# Designing a minibinder against a bacterial universal stress protein

The surface this binder covers on its target, a bacterial universal stress protein, centres on the edge of a beta sheet and the loops beside it. A helix carrying both acidic and basic side chains lies on one side, and a partly hydrophobic loop on the other.

Target sequence: MFKEIIVAIDGSTHSHKALDYAKELAEQYGATLRLVHAFPHTSDFLGYDEYESLIARRENAGQLILDEARQRLGEIPFPVEEELLEGPSAKAILSVAETRHADLIIMGTHGRGSLQGFLLGSVSQKVIHHAHCPVMVVR

Starting 94-residue binder: SRRRVRALVLIFRHIRDMLRRIANDRSLPPGIRAEAAANLRRVEGYVRQLQDPAFLERLVQDAGLLEEAEDIEDQLLMIAQDLSDEDFPVRPRR

The two are predicted to dock like this:
Amino acid sequence: MFKEIIVAIDGSTHSHKALDYAKELAEQYGATLRLVHAFPHTSDFLGYDEYESLIARRENAGQLILDEARQRLGEIPFPVEEELLEGPSAKAILSVAETRHADLIIMGTHGRGSLQGFLLGSVSQKVIHHAHCPVMVVR
Amino acid sequence: SRRRVRALVLIFRHIRDMLRRIANDRSLPPGIRAEAAANLRRVEGYVRQLQDPAFLERLVQDAGLLEEAEDIEDQLLMIAQDLSDEDFPVRPRR
């Protein structure tokens, strides 16, 4: 059934739980697991030298988050791909889902800095609202 | 570095201004405005702390503290951009 599974990764406890579920499903279905991470859009209002330095730092930090997720997967019998993007989280997740024809999106209910008193964070709400495939939200 | 600390201050102020606009925009859903308001209170606290010359000097001298502050900045900037109705681009980096 599932051939292309996206899991949203932000380094939080919820995203790590989402990854654990995604690993299990990818193994069961022989799916490709696609790890997606986004870092914030960098504007050049500080000047071009500051822009370049800032985007390099954010890109390096984002790659470390993906590296940790890859390390958490360990030895696996299915293909794993990585997507690192600059831009808002929900848009990035949805863009990858469209481009890669995802069959399933797996994500945490909340990301880093979300208000825990709500049932769902703003990112997960936007993804559920706009996705063209099933979305599994992990608590 | 002093350049990184200056950038940090300016970016936190930018985030504050974004969240303030979102929290006060009556055309946005109440849930979005409430989340912006809660994060605005957090950011305003950081902006006040960054007005303290002694704290700024600690950031200049302590690379670990500066990296921690930059991570918080990135988290809050992402929250502000995710809450915004502004059309930020999405760009693959790899």
């Amino acid at each position: 059934m599932f051939k292309e599974i996206i899991v949203a990764i932000d380094g939080s406890t919820h995203s790590h739980k989402a990854l654990d579920y995604a690993k299990e499903l990818a193994e069961q279905y022989g799916a490709t697991l696609r790890l997606v991470h986004a870092f914030p859009h960098t504007s050049d209002f500080l000047g071009y030298d500051e822009y370049e330095s800032l985007i390099a730092r954010r890109e390096n930090a984002g790659q470390l988050i993906l590296d940790e997720a890859r390390q958490r997967l360990g030895e696996i019998p299915f293909p794993v791909e990585e997507e690192l993007l600059e831009g808002p989280s929900a848009k990035a997740i949805l863009s990858v889902a469209e481009t890669r024809h995802a069959d399933l999106i797996i994500m945490g209910t909340h990301g880093r800095g979300s208000l825990q008193g709500f049932l769902l964070g703003s990112v997960s709400q936007k993804v559920i609202h706009h996705a063209h495939c099933p979305v599994m939200v992990v608590r | 570095s002093r350049r990184r600390v200056r950038a940090l201050v300016l970016i936190f102020r930018h985030i504050r201004d974004m969240l303030r606009r979102i929290a006060n925009d009556r055309s946005l859903p109440p849930g979005i405005r409430a989340e912006a308001a809660a994060n605005l209170r957090r950011v305003e606290g950081y902006v006040r702390q960054l007005q303290d010359p002694a704290f700024l000097e600690r950031l200049v001298q302590d690379a670990g503290l500066l990296e921690e502050a930059e991570d918080i900045e990135d988290q809050l900037l992402m929250i502000a951009q995710d809450l915004s109705d502004e059309d930020f681009p999405v760009r693959p980096r790899r």

The binder lays its fourth helix across target P40 and P88 and pairs its C-terminal strand with target L84 to E86, while its first two helices reach the flanks. All structures and binding outcomes here are computational estimates, and none has been measured. Each round modifies the template, meaning the best design so far, and is compared with it.

## Round 1

The binder takes E to F at position 35 and R to L at position 94. In helix 2, E35 rests against target L115; at the C-terminus, R94 touches target L84 and hydrogen-bonds to target Q63.

The pair is predicted to be neutral, so the template stays. Binder F35 meets target F118, while L94 finds no stable partner. A new hydrophobic contact may offset the lost ones, or neither site may matter much.

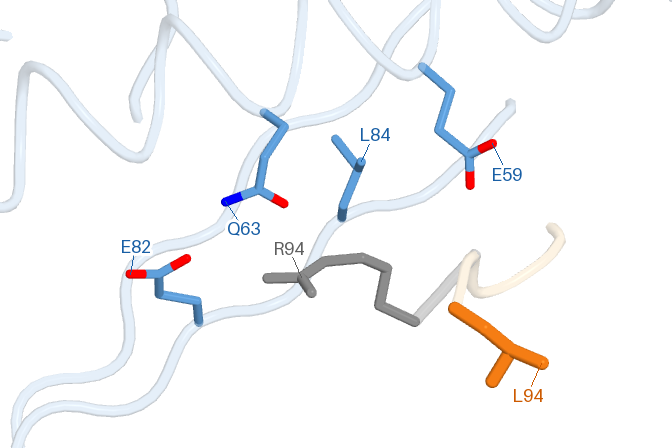
R to L at position 94 near target E59, Q63 and L84, with the old side chain gray, the new one orange and target residues blue. In every panel, a dashed line is a polar contact in that particular model; the text follows the consensus of the predictions, so the two can differ.

## Round 2

Next come L to Q at position 10 and D to H at position 74. Binder L10, in helix 1, contacts target L46, and D74, in helix 4, forms salt bridges with target R57 and R58.

By the model, this variant is far less likely to bind, and it is dropped. Binder Q10 only grazes the target; H74 touches target P40 and R58 but makes no salt bridge. Removing an acid from beside these arginines is a plausible cause, though neither substitution is isolated.

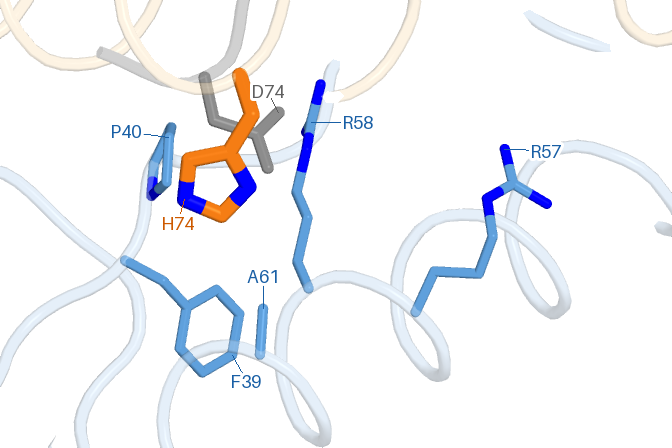
D to H at position 74, with target P40, R57 and R58.

## Round 3

This round combines Q to W at position 81 with R to W at position 93. Binder Q81, in helix 4, lies against target P40 and H41 and hydrogen-bonds to the H41 backbone. Binder R93, on the strand, contacts target F39, I55 and L84 to E86 and forms a salt bridge with target E59.

The combination is predicted to be strongly deleterious. Binder W81 keeps only nonpolar contact with target H41, and W93 retains the strand pairing but loses the salt bridge. Added bulk apparently cannot replace these polar interactions.

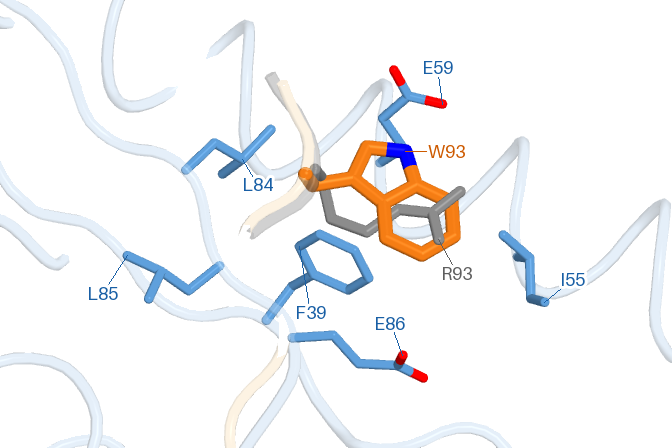
R to W at position 93, with target F39, I55, E59 and L84.

## Round 4

The substitution is R to H at position 42, where the helix 2 arginine just brushes target G113.

It is predicted to be neutral, and the template stands. The histidine lightly touches target L115 instead, so one marginal contact seems to replace another.

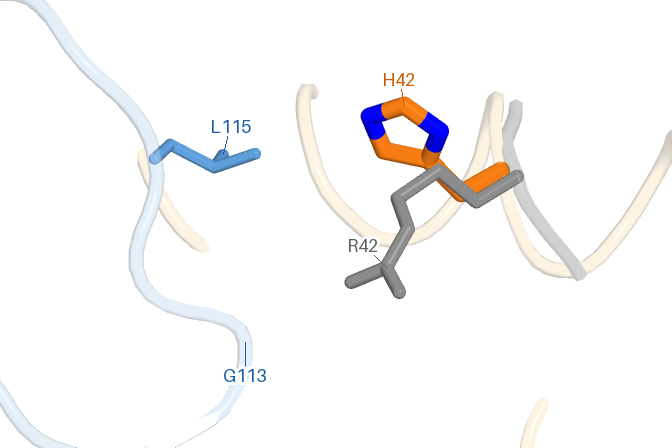
R to H at position 42, with target G113 and L115.

## Round 5

Here the binder gets Q to R at position 81 and R to Q at position 91. Binder Q81 sits against target P40 and H41, while R91 holds target E86 through a backbone hydrogen bond and a salt bridge.

The model makes binding much less likely. Binder R81 still hydrogen-bonds to the target H41 backbone but loses the close fit with P40 and H41, and Q91 keeps only its backbone bond. Either loss could contribute, but the hydrogen bond at 81 is evidently not enough to protect this variant.

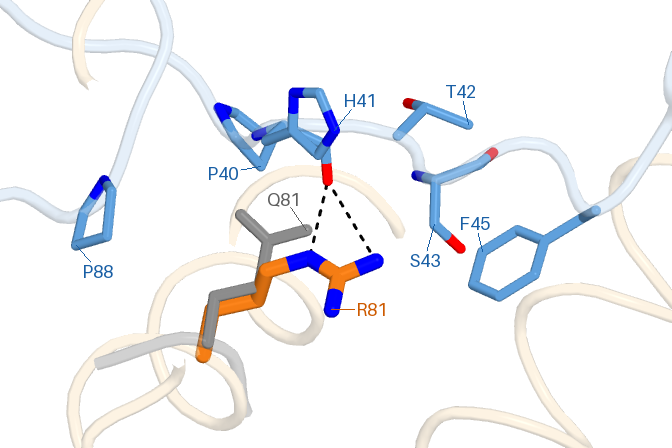
Q to R at position 81, with target P40, H41, F45 and P88.

## Round 6

The substitutions are H to E at position 14 and I to T at position 79. Binder H14, in helix 1, leans on target F45, and I79, in helix 4, on target G113.

Together they are predicted to be neutral and are not kept. Binder E14 still reaches target F45, while the smaller T79 only skims target R112 and G113. Both positions appear fairly tolerant.

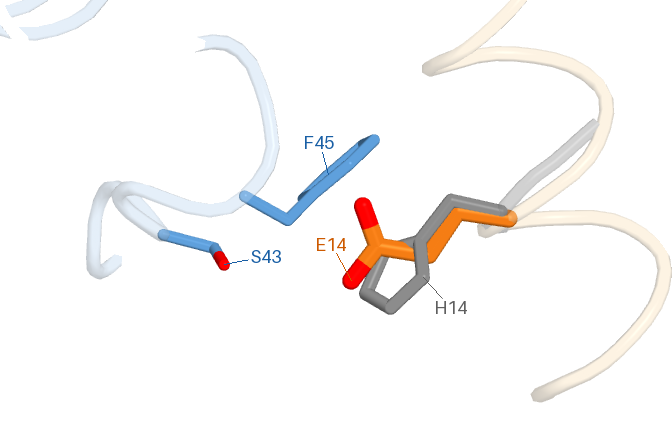
H to E at position 14, with target S43 and F45.

## Round 7

This variant has Q to R at position 75 and D to N at position 87. Binder Q75, in helix 4, touches target R112, and loop residue D87 forms a salt bridge with target K91.

By the model, it is about as likely to bind as the template, which stays. Binder R75 remains against target R112 despite the like charges, and N87 hydrogen-bonds to target K91. That salt bridge looks replaceable.

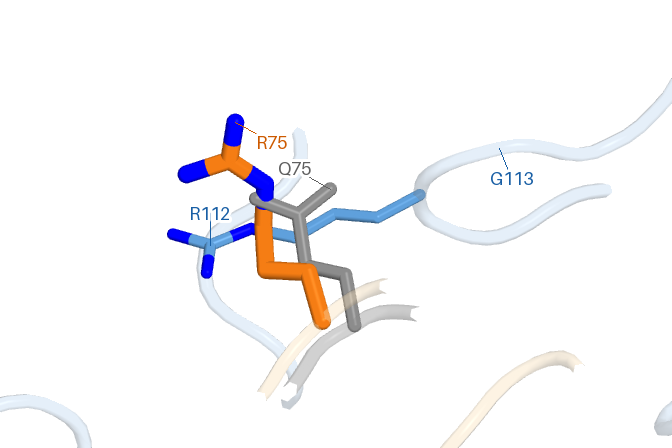
Q to R at position 75, with target R112 and G113.

## Round 8

The binder receives A to F at position 7 and E to N at position 35. Its A7, in helix 1, makes faint contact with target L46 and E50, and its E35 rests on target L115.

The pair is predicted to be deleterious. Binder F7 presses against target E50, and N35 keeps the target L115 contact. An aromatic ring may suit that acidic neighbour poorly, but the contacts do not settle the cause.

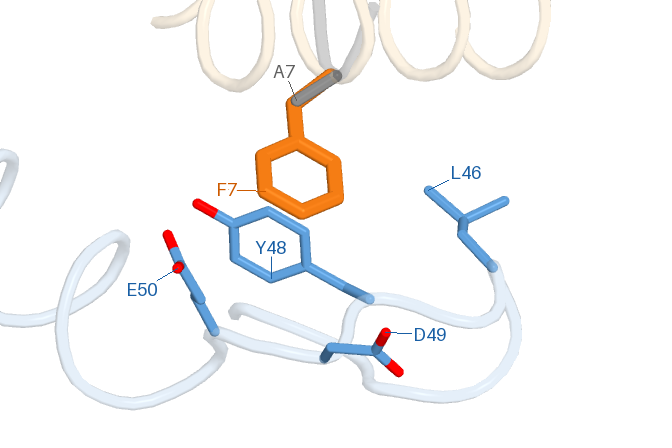
A to F at position 7, with target L46, D49 and E50.

## Round 9

Now the changes are L to R at position 10 and R to T at position 91. Binder L10 touches target L46, and R91 pairs with target E86 by both backbone and side chain.

The predicted effect is neutral, leaving the template in place. Binder R10 lies along target F45 and L46 and hydrogen-bonds to the F45 backbone, while T91 keeps the strand pairing without the salt bridge. Unless R10 compensates, that bridge is dispensable, which points toward position 81 in round 5.

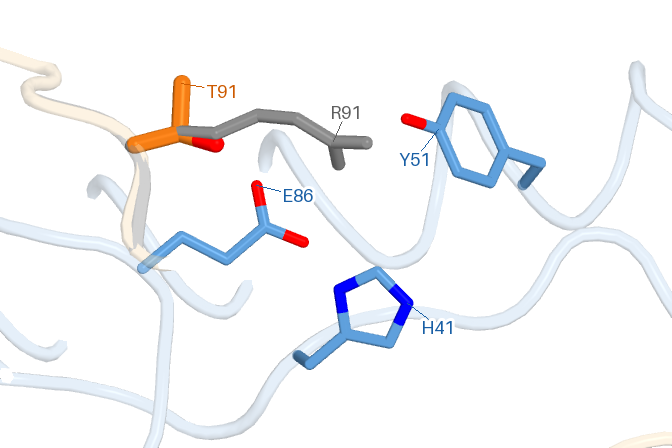
R to T at position 91, with target H41, Y51 and E86.

## Round 10

This round pairs F to E at position 88 with R to K at position 93. In the binder's loop, F88 contacts target H41 and P88, while R93 spans target F39, I55, E59 and the strand edge.

The variant is less likely to bind, by the model. Binder E88 loses target H41. Binder K93 gains a hydrogen bond to target Q63 but loses F39, I55 and the E59 salt bridge, so positive charge alone does not reproduce the arginine's contacts. Either substitution could be responsible.

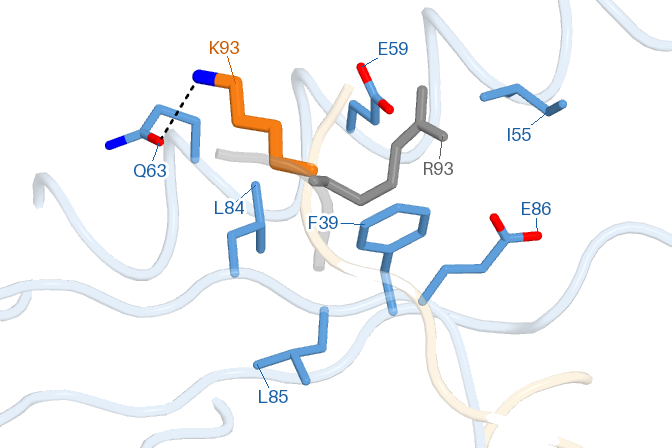
R to K at position 93, with target F39, I55, E59, Q63 and L84.

## Round 11

The substitution is L to S at position 10, where the binder's leucine meets target L46.

It is predicted to be neutral and is not adopted. Serine hardly reaches target F45 and L46, so this contact seems to contribute little. That shifts suspicion for round 2 toward binder position 74.

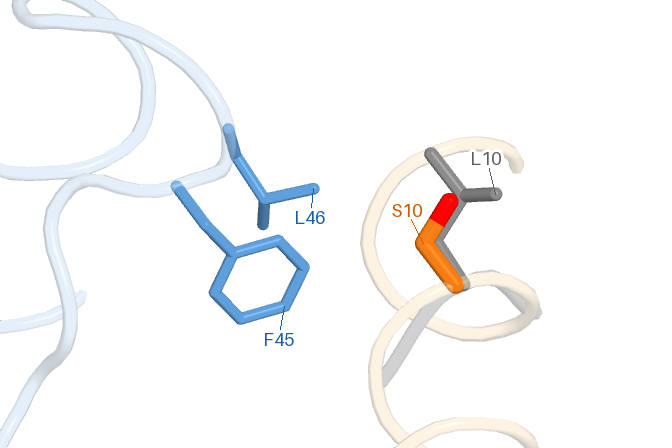
L to S at position 10, with target F45 and L46.

## Round 12

R to L at position 94 returns on its own, replacing the arginine that touches target L84 and hydrogen-bonds to target Q63.

The model finds binding no more or less likely, so the template holds. The leucine settles against target E83 and L84, suggesting that the bond to Q63 is optional.

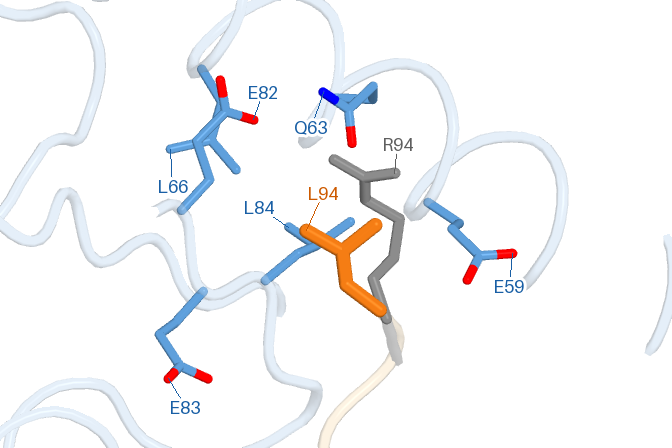
R to L at position 94, with target Q63, E83 and L84.

## Round 13

The binder takes Q to K at position 81, where glutamine fits against target P40 and H41 and bonds to the H41 backbone.

This single substitution is predicted to be strongly deleterious. Lysine touches target H41 but loses P40 and the hydrogen bond, and binder F88 and P89 also let go of H41. Tryptophan, arginine and lysine all lose target P40, suggesting that glutamine's size and amide together suit this spot.

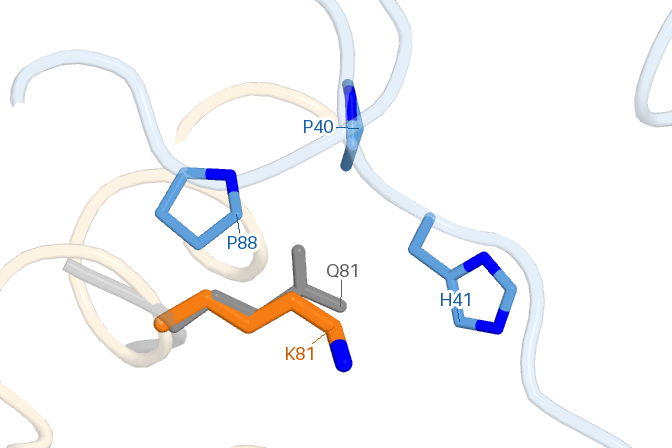
Q to K at position 81, with target P40, H41 and P88.

## Round 14

Here the change is L to V at position 10, again replacing the leucine beside target L46.

The prediction is neutral, and the template is unchanged. Valine contacts both target F45 and L46, consistent with a permissive position at the edge of the interface.

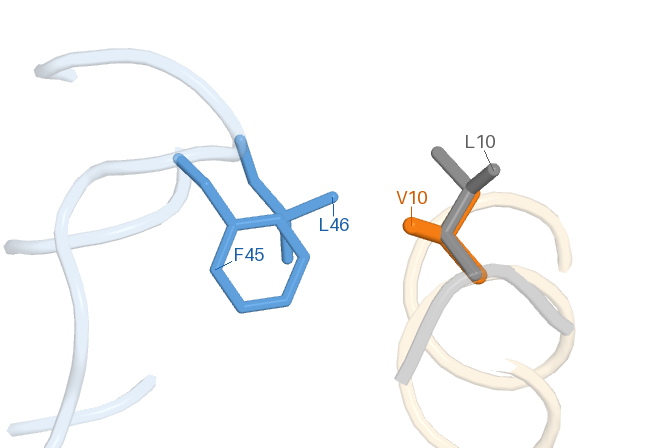
L to V at position 10, with target F45 and L46.

## Round 15

The substitution is D to P at position 85. This aspartate, in the binder loop after helix 4, has no lasting contact with the target.

It is predicted to be beneficial, and the variant becomes the template. The proline sits against target P88 and its backbone hydrogen-bonds to target K91, while binder D87 gives up its salt bridge to that lysine. Proline probably adds nonpolar contact and stiffens the loop leading into the strand.

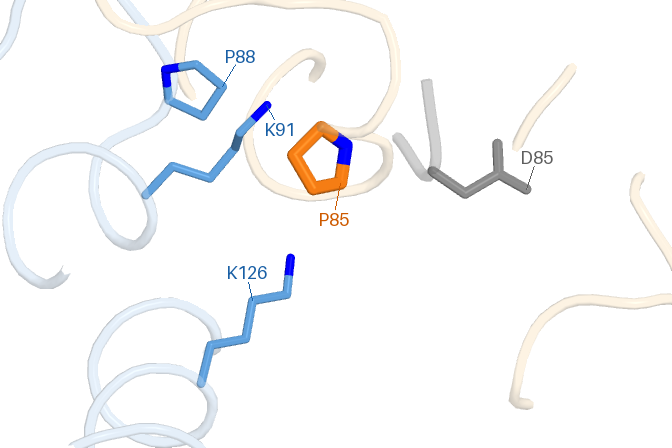
D to P at position 85, with target P88, K91 and K126 and the old binder overlaid on the new pose.

## Round 16

Helix 2 receives E to Y at position 35 and R to L at position 42. Binder E35 lies by target L115, and R42 lightly touches target G113.

By the model, binding is far less likely, and the template is retained. The variant cannot be placed reliably on the target, so its contacts offer no explanation. Phenylalanine at 35 and histidine at 42 were tolerated earlier, so neither aromatic bulk nor losing the arginine is a sufficient account.

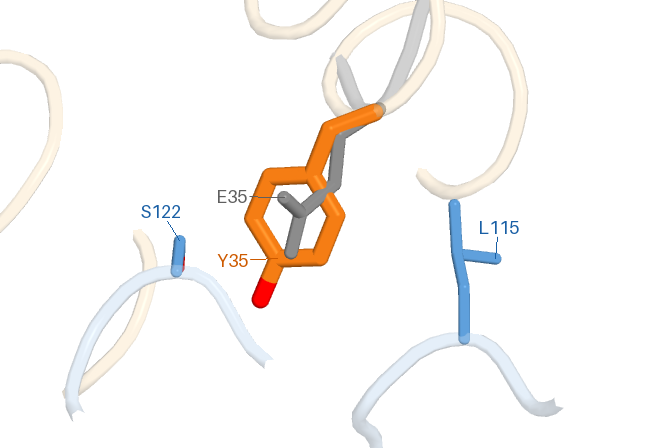
E to Y at position 35, with target L115 and S122 and the variant overlaid on the earlier design's pose.

## Round 17

The substitutions are Y to H at position 46 and P to L at position 92. Binder Y46, in helix 2, makes no consistent target contact, and P92, in the strand, grazes target L84 and L85.

The pair is predicted to be beneficial, and both enter the template. Binder H46 still has no steady partner and L92 only brushes target E83 to L85, although binder R42 now rests on target L115. The contacts explain little. Leucine may suit a strand better than proline, but neither substitution is tested alone.

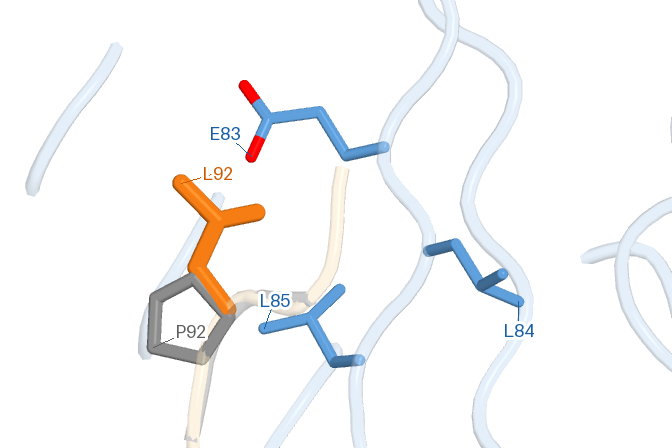
P to L at position 92, with target E83, L84 and L85.

## Round 18

This variant carries L to A at position 77 and R to Q at position 93. Binder L77, in helix 4, touches target P40, and R93 contacts target F39, I55 and L84 to E86 and forms a salt bridge with E59.

The result is predicted to be strongly deleterious, and the variant is discarded. Binder A77 still reaches target P40, but Q93 keeps only its contact and backbone pairing with target L84. The arginine is the likelier loss, as every variant replacing it loses the salt bridge and fares worse, though always alongside another substitution.

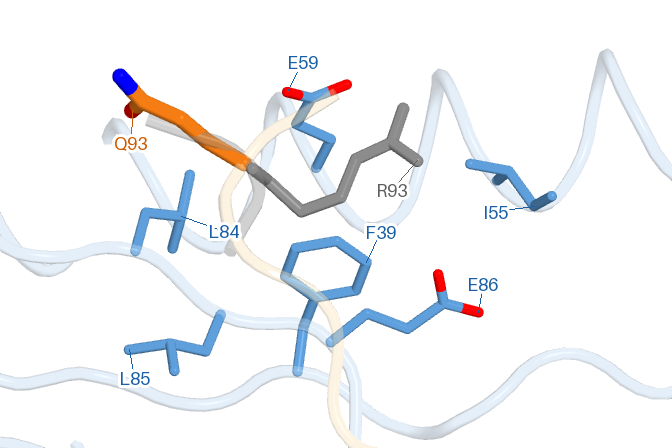
R to Q at position 93, with target F39, I55, E59 and L84.

## What this target wants from a binder

The best design comes from round 17 and carries D to P at position 85, Y to H at position 46 and P to L at position 92. Its interface is confidently modelled, and it is predicted to be far more likely to bind than the start.

Final sequence: SRRRVRALVLIFRHIRDMLRRIANDRSLPPGIRAEAAANLRRVEGHVRQLQDPAFLERLVQDAGLLEEAEDIEDQLLMIAQDLSPEDFPVRLRR

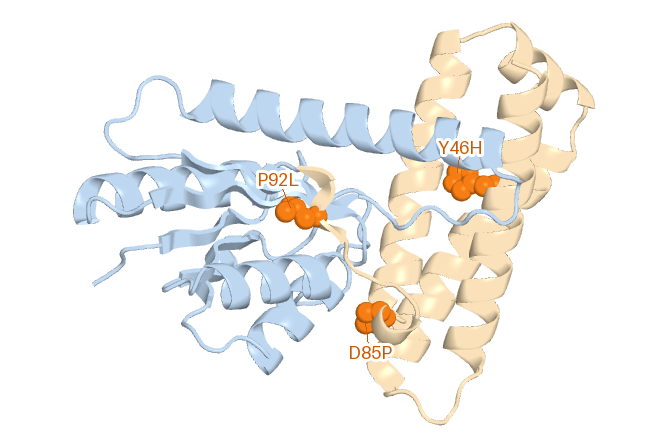
The final complex, with the target pale blue, the binder pale orange and side chains that differ from the start as orange spheres.

The predictions favor glutamine at binder position 81, against target P40 and H41, and proline at 85, against target P88. With less direct evidence, they favor arginine at 93, reaching past target F39 and I55 to E59, and an acid at 74, facing target R57 and R58. Binder M78 and D82 also sit at the heart of the modelled interface, but are never varied.

The predictions also favor keeping the backbone pairing with target L84 and E86, perhaps helped by a non-proline residue at binder position 92. Binder positions 10 and 94 are forgiving, as 14, 75, 79, 87 and 91 appear to be. They weigh against large or basic side chains at 81, replacing the arginine at 93 or the acid at 74, and combining tyrosine at 35 with leucine at 42.